Designing a minibinder against the sulfur carrier protein ThiS

The target was the sulfur carrier protein ThiS from a Gemmatimonadaceae bacterium; the sequence used may be one domain of it.

Target sequence: MMERAVSPDGVIPVVNGEERTVAAGSTIGDLLRELSVSADAVVVEHNREIVRDRTRLDSMVLATGDSVEIVHFVGGG
Starting minibinder, 94 residues: PIPPNLELIYVLQLGDNVFAVYFDKKTKKFIISRFPAALFNPDTANPADGNSYKIDNGEDALDVFEMVLEMNHAKDPEKYMAELKAIVEKYEKQ

A model of the two together, with the target as the first chain:
């Protein structure tokens, strides 16, 4: 049976201290793509835990009230 | 200026970026920061003015720094990791 995530309200993680509405079922990977942020250029903390295995970003589903910190460690100097 | 509770414990320049590690004597936590090299002064650089991540313990600090070295294509990451590990272990004993 295929699950359908149809919600016009979405979920509201707090991203770098600001609330952001994303579609229900969105992952951290989806969030990074919406922000046009390369996973290879950032360290991500989800709910105060470092995401060490970046391959998991596409399986980590966001919920309202989740805390996501995105810190760039690759820059043009 | 650097907040008085923070101690700069490691500095590495890779290209145009400086990566600094601080130890917070009050909370016993670490901070890893990135600064543009042109703007970095070890006597005054404040993590609040850079891209910074606060870290609860030494093991996590080492994991994050290794990620940073990989992201920035460090040529000799094992050397830098060994140096940082020795320093982090010293501060964890406090």
């Amino acid at each position: 049976m295929m699950e359908r995530a149809v919600s016009p309200d979405g979920v509201i993680p707090v991203v770098n201290g600001e609330e952001r509405t994303v579609a229900a079922g969105s992952t951290i990977g989806d969030l990074l793509r919406e922000l046009s942020v390369s996973a290879d250029a950032v360290v991500v903390e989800h709910n105060r835990e470092i995401v060490r295995d970046r391959t998991r970003l596409d399986s980590m589903v966001l919920a309202t009230g989740d805390s996501v910190e995105i810190v760039h460690f690759v820059g043009g100097g | 200026p650097i907040p008085p509770n923070l101690e700069l414990i490691y500095v590495l320049q890779l290209g145009d970026n400086v990566f600094a590690v601080y130890f917070d004597k009050k909370t016993k936590k670490f901070i890893i920061s990135r600064f543009p090299a042109a703007l970095f002064n070890p006597d005054t650089a404040n993590p609040a003015d850079g891209n910074s991540y606060k870290i609860d313990n030494g093991e996590d600090a080492l994991d994050v720094f290794e990620m940073v070295l990989e992201m920035n294509h460090a040529k000799d990451p094992e050397k830098y990791m060994a140096e940082l590990k020795a320093i982090v272990e010293k501060y964890e004993k406090q």

Every structure and every binding outcome described here came out of a computer model, and none was measured in a laboratory.

1. The first round made one replacement, M71Q, in the binder's helix 1. In the starting design, M71 lay against three of the target's hydrophobic residues, V42, V43 and V74. The calculation disfavored the change, and the starting design remained the working design. The model could not place Q71 with confidence, so its contacts are unknown. A likely reason is that glutamine's polar end is a poor match for a cluster of valines.

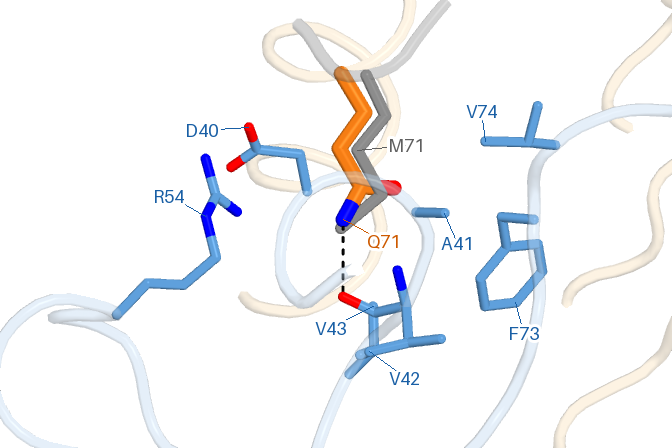
M71Q, with the old side chain in gray, the new one in orange and target residues in blue, among them V42, V43 and V74. Dashes in these pictures mark polar contacts in a single prediction; the text follows the consensus of the predictions, so the two can differ.

2. Next came Y53H + M71R. Y53, on the binder's strand 4, hydrogen-bonded to the target's E45 and also touched I50, V71 and F73; M71 still sat against V42, V43 and V74. The pair ranked lower than the working design, which was kept. Neither new side chain was placed reliably. Arginine's charge probably suits the valine cluster badly, but the round cannot separate that effect from the loss of Y53.

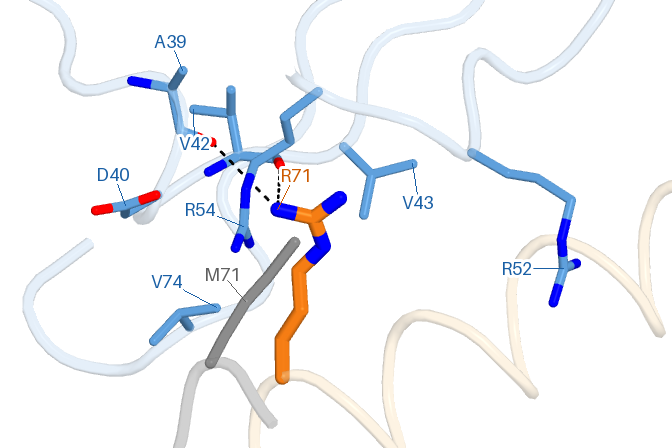
M71R beside the target's V42, V43, R52 and V74.

3. This round tested I87V, in the binder's helix 2, where I87 had no lasting contact with the target. Predicted binding was essentially unchanged, and the replacement was not carried forward. V87 made no lasting contact either. The likely explanation is simple: the two side chains are similar, and neither reaches the interface.

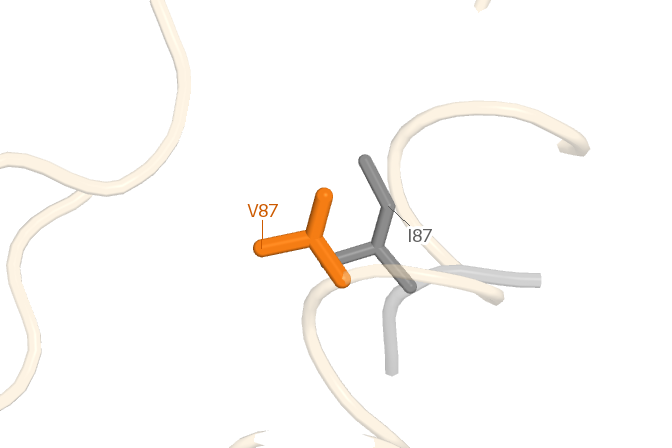
I87V in helix 2, with no target residue close enough to be drawn.

4. P36N + M71V followed. P36, on the binder's strand 3, had no steady contact with the target, while M71 kept its place against V42, V43 and V74. The modelled interaction got weaker, and the working design stayed as it was. The model was unsure of both new side chains. Valine is hydrophobic but shorter than methionine, so it may fill the space near the target's valines less well; N36 could also have contributed.

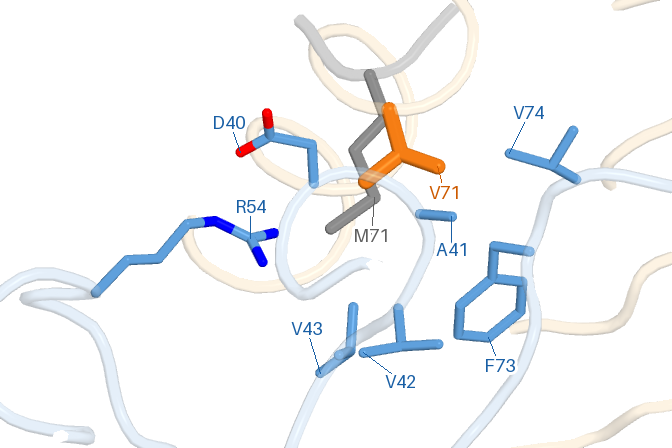
M71V near the target's V42, V43, F73 and V74.

5. Three replacements were made together: Y53H + D56S + N72H. Y53 had its hydrogen bond to the target's E45 and its contacts with I50, V71 and F73. D56, in a loop, only grazed R48, and N72, in helix 1, hydrogen-bonded to the backbone of F73. The combination was favored by the calculation and became the working design. H53 kept the bond to E45 and the contacts with V71 and F73 but no longer met I50. S56 had no steady contact. H72 kept the backbone bond and added contact with V74, perhaps because its ring offers more surface than asparagine. Elsewhere, the binder's V64 reached V43 and F73, and M71 reached A41. Which replacement helped cannot be told from this round.

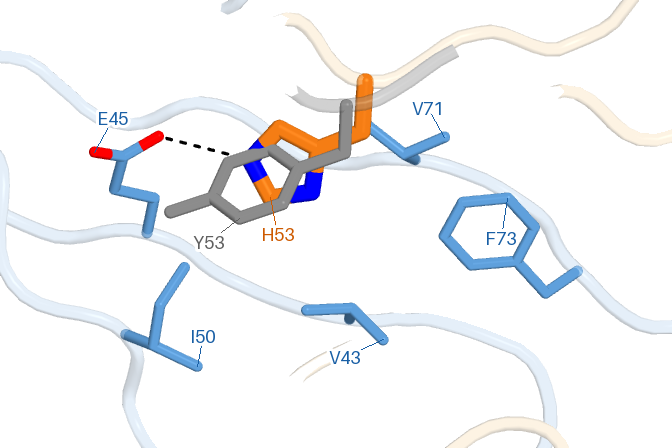
Y53H facing the target's V43, E45, I50, V71 and F73.

6. Helix 1 then received M67Q + V68T + M71K. In the working design, M67 touched the target's V43 and R52, V68 touched F73, and M71 lay against A41, V42, V43 and V74. Predicted affinity decreased sharply, and the trio was dropped. No dependable placement emerged for any of the three. All of them put a polar or charged group where a hydrophobic one had been, which probably weakened the contact with the target's nonpolar surface, though the share of each is unknown.

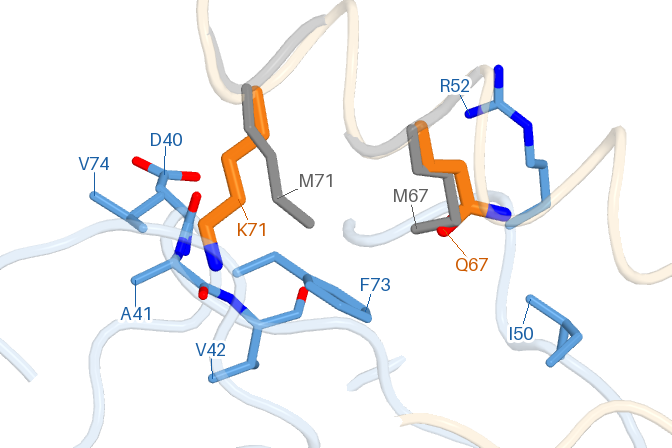
M67Q and M71K, laid onto the earlier design's pose, near the target's V42, I50, R52 and V74.

7. The replacements here were F19E + K54R + D60H. F19, on strand 2, sat against the target's F73; K54, on strand 4, made only slight contact with E45; D60, in helix 1, rested on I50. This variant ranked much lower, and the working design was retained. The new side chains could not be positioned with any certainty. Swapping an aromatic ring for a negative charge beside F73 is a plausible cause, but the other two changes were never tested apart from it.

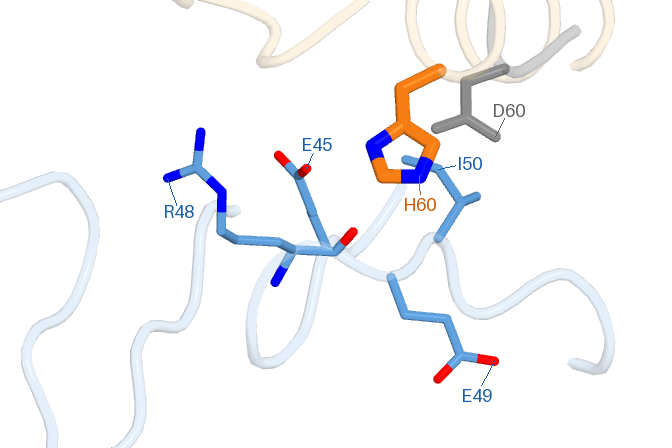
D60H near the target's E45, R48, E49 and I50.

8. Another trio was I32W + R34G + M67F. I32 and R34, neighbors on strand 3, both touched the target's F73, and R34 also touched G75. M67 met V43 and R52 from helix 1. The calculation strongly disfavored the variant, which was set aside. Its contacts could not be read, because the model gave no trustworthy position for the new residues. Glycine has no side chain to replace arginine's contacts, which may account for part of the drop; the two larger aromatic residues may account for the rest.

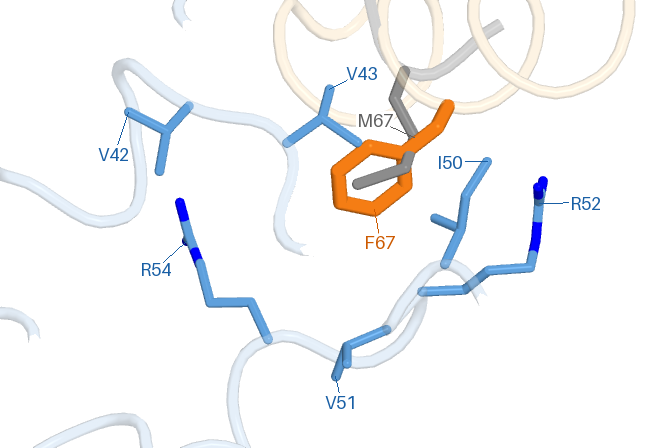
M67F near the target's V42, V43, I50 and R52.

9. A single replacement, N51D, was made on strand 4. N51 had only light contact with the target's V71, H72 and F73. Predicted binding was reduced, so N51 stayed. D51 was modelled in firmer contact with H72, which would not by itself suggest a loss. The contacts therefore leave the result unexplained.

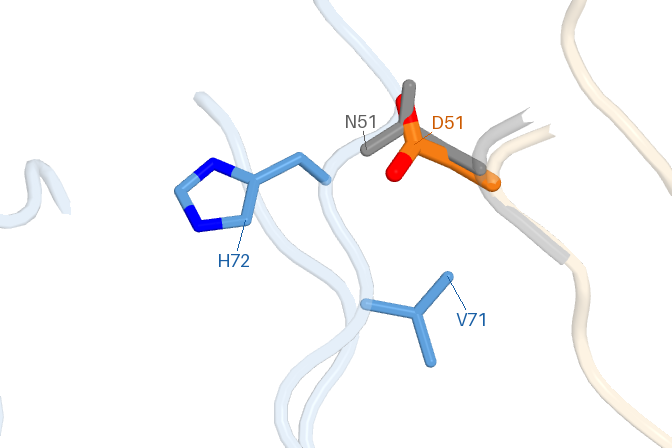
N51D beside the target's V71 and H72.

10. H72N + K93N came next. H72 hydrogen-bonded to the backbone of the target's F73 and touched V74; K93, in helix 2, had no steady contact. The pair ranked higher and became the working design, returning position 72 to its starting residue. N72 kept the backbone bond but gave up V74, and N93 still touched nothing. Elsewhere, the binder's R34 gained a hydrogen bond to the backbone of H72, while M71 lost A41. That new bond may have helped, but the round does not show which replacement was responsible.

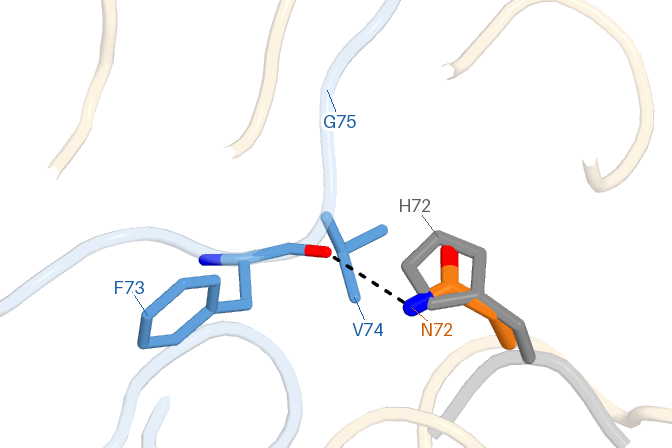
H72N near the target's F73, V74 and G75.

11. D16K + S33N + H53D were then combined. D16, in a loop, had no steady contact, and S33, on strand 3, brushed the target's F73. H53 hydrogen-bonded to E45 and lay against V71 and F73. Predicted affinity fell a long way, and all three were discarded. The variant's side chains were not confidently resolved. An aspartate at position 53 would bring a negative charge toward the target's own negative E45, a likely source of repulsion, although the other two replacements may have mattered too.

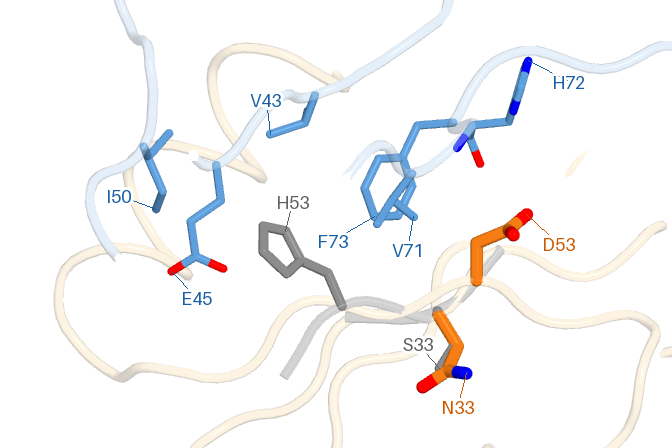
S33N and H53D, laid onto the earlier design's pose, near the target's E45, V71, H72 and F73.

12. R34L + N51L + V64M changed two strand residues and one in helix 1. R34 hydrogen-bonded to the backbone of the target's H72 and touched F73 and V74; N51 made faint contact with V71, H72 and F73; V64 sat against V43 and I50. The modelled interaction got much weaker, and the working design did not change. L34 kept only F73, L51 had no steady contact, and M64 held the same two partners as V64. The binder's M71 regained A41. Leucine cannot form a side-chain hydrogen bond, so losing the one from R34 probably hurt, though the three changes were not separated.

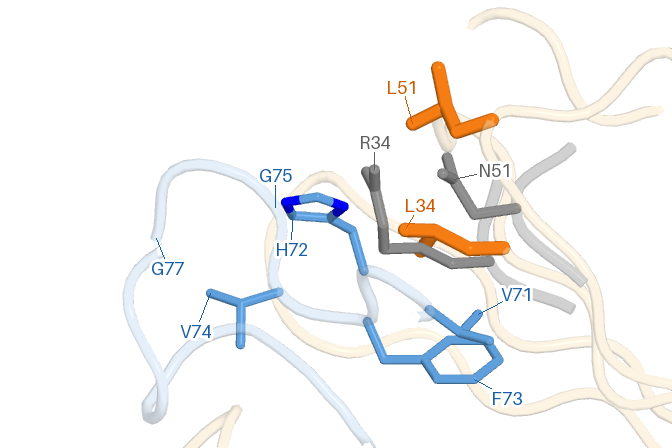
R34L and N51L near the target's V71, H72, F73 and V74.

13. H53M was made alone. H53 had its hydrogen bond to the target's E45 and its contacts with V71 and F73. The calculation favored the replacement, and it became part of the working design. M53 gave up the bond to E45, kept V71 and F73, and added V43. Because nothing else changed, the gain belongs to this replacement. A flexible, hydrophobic side chain probably suits these three nonpolar neighbors better than histidine does.

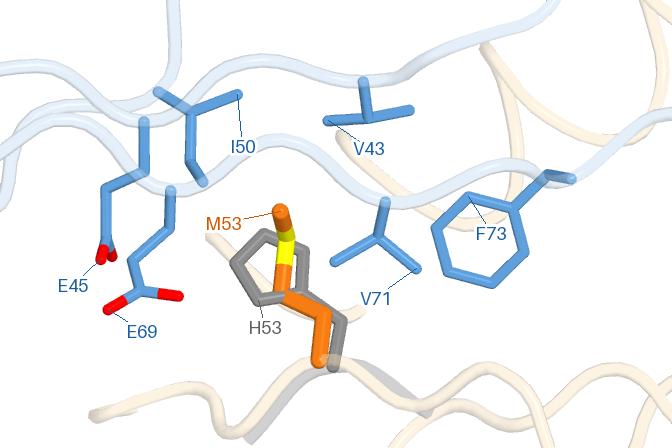
H53M facing the target's V43, E45, V71 and F73.

14. The next set was S52D + D63T + N72V. S52, on strand 4, only skimmed the target's V71. D63, in helix 1, formed a salt bridge with R52, and N72 hydrogen-bonded to the backbone of F73. The variant ranked lower and was not kept. D52 still skimmed V71, T63 touched I50 and R52 without a salt bridge, and V72 had slight contact with V74 but no hydrogen bond. Several contacts shifted elsewhere: N51 bonded to the backbone of H72, V64 reached F73 and M71 reached A41, while F19 lost F73 and R34 lost both its H72 bond and V74. Threonine and valine cannot replace the lost polar interactions, which is the likeliest reason for the drop.

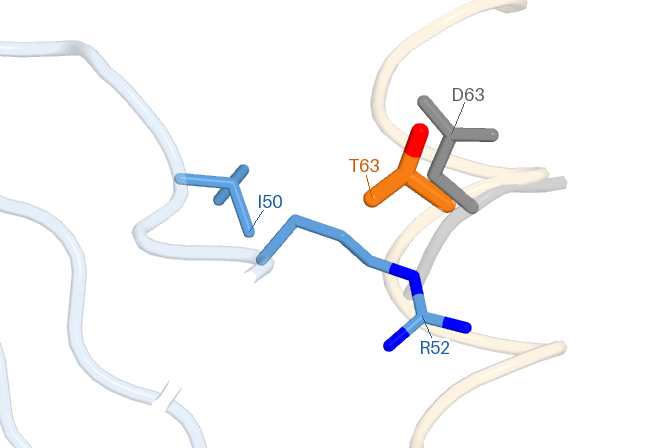
D63T near the target's I50 and R52.

15. S52P + D60N + D63E were tried together. S52 again had its slight contact with the target's V71, while D60 and D63 both formed salt bridges with R52; D60 also touched I50. Predicted binding was greatly reduced, and the working design stood. P52 kept the slight contact. N60 touched I50 and hydrogen-bonded to the backbone of R48, and E63 touched I50 and R52, but neither salt bridge remained. V64 gained F73, and M71 gained A41 and F73. Losing both charge pairs with R52 probably outweighed these additions, though P52 may also have played a part.

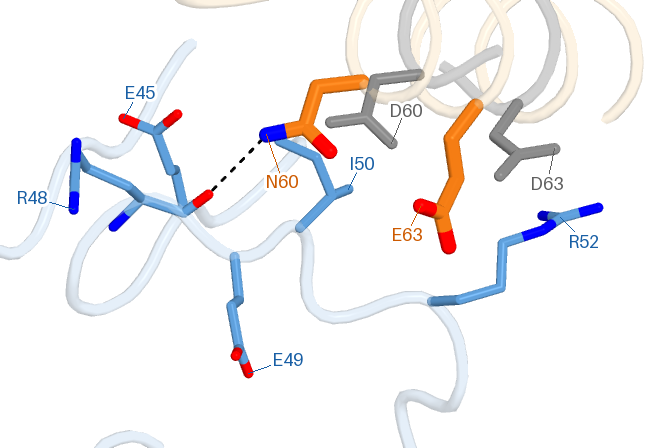
D60N and D63E near the target's R48, E49, I50 and R52.

16. The last round replaced a residue on strand 1, E7V. E7 had no steady contact with the target. The two designs ranked about level, and the working design was left as it was. V7 did not reach the target either, which probably explains why so marked a change in polarity made so little difference.

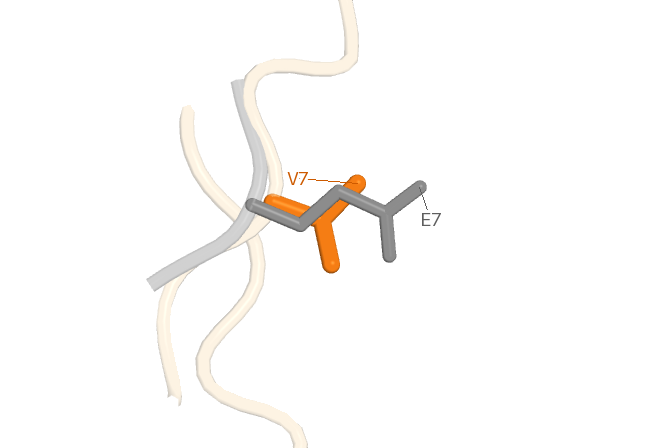
E7V on strand 1, with no target residue close enough to be drawn.

The overall best was the design from round 13. It differs from the start by Y53M + D56S + K93N, and its predicted affinity is far higher than the starting design's.

Final design: PIPPNLELIYVLQLGDNVFAVYFDKKTKKFIISRFPAALFNPDTANPADGNSMKISNGEDALDVFEMVLEMNHAKDPEKYMAELKAIVEKYENQ

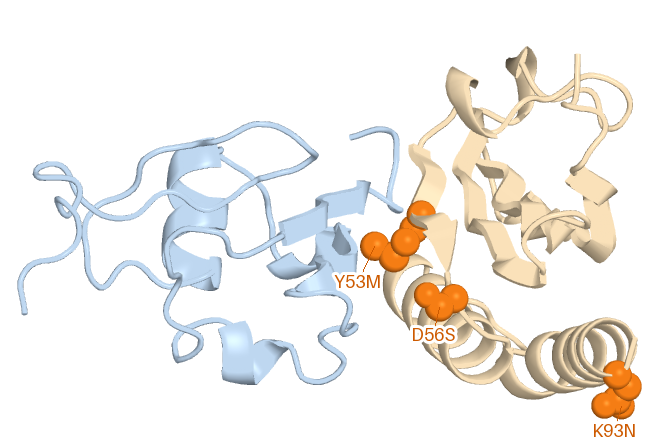
The whole final complex, with the target in pale blue, the binder in pale orange and the side chains that differ from the start as orange spheres.

The predictions favor a binder that covers the target's nonpolar surface, formed by V42, V43, V71, F73 and V74, with hydrophobic side chains. Position 71 wants methionine: glutamine alone lowered the ranking, and arginine, valine and lysine did so in company. Position 53 also favors methionine, the clearest single gain; aspartate there is best avoided, though it was tested only alongside other changes. F19, I32, V64, M67 and V68 complete this surface, and the predictions favor keeping them, with the caution that each was altered only in combination.

Around that surface, polar groups need specific partners. D60 and D63 pair with the target's R52, and every variant that altered either one ranked lower, always with other changes present. R34 and N72 bond to the backbone of H72 and F73; losing those bonds coincided with lower rankings, while histidine at 72 was tolerated in one favorable combination. N51 is best left alone, since aspartate there ranked lower for reasons the contacts do not reveal. Positions that never reach the target, such as 7 and 87, offered little to gain.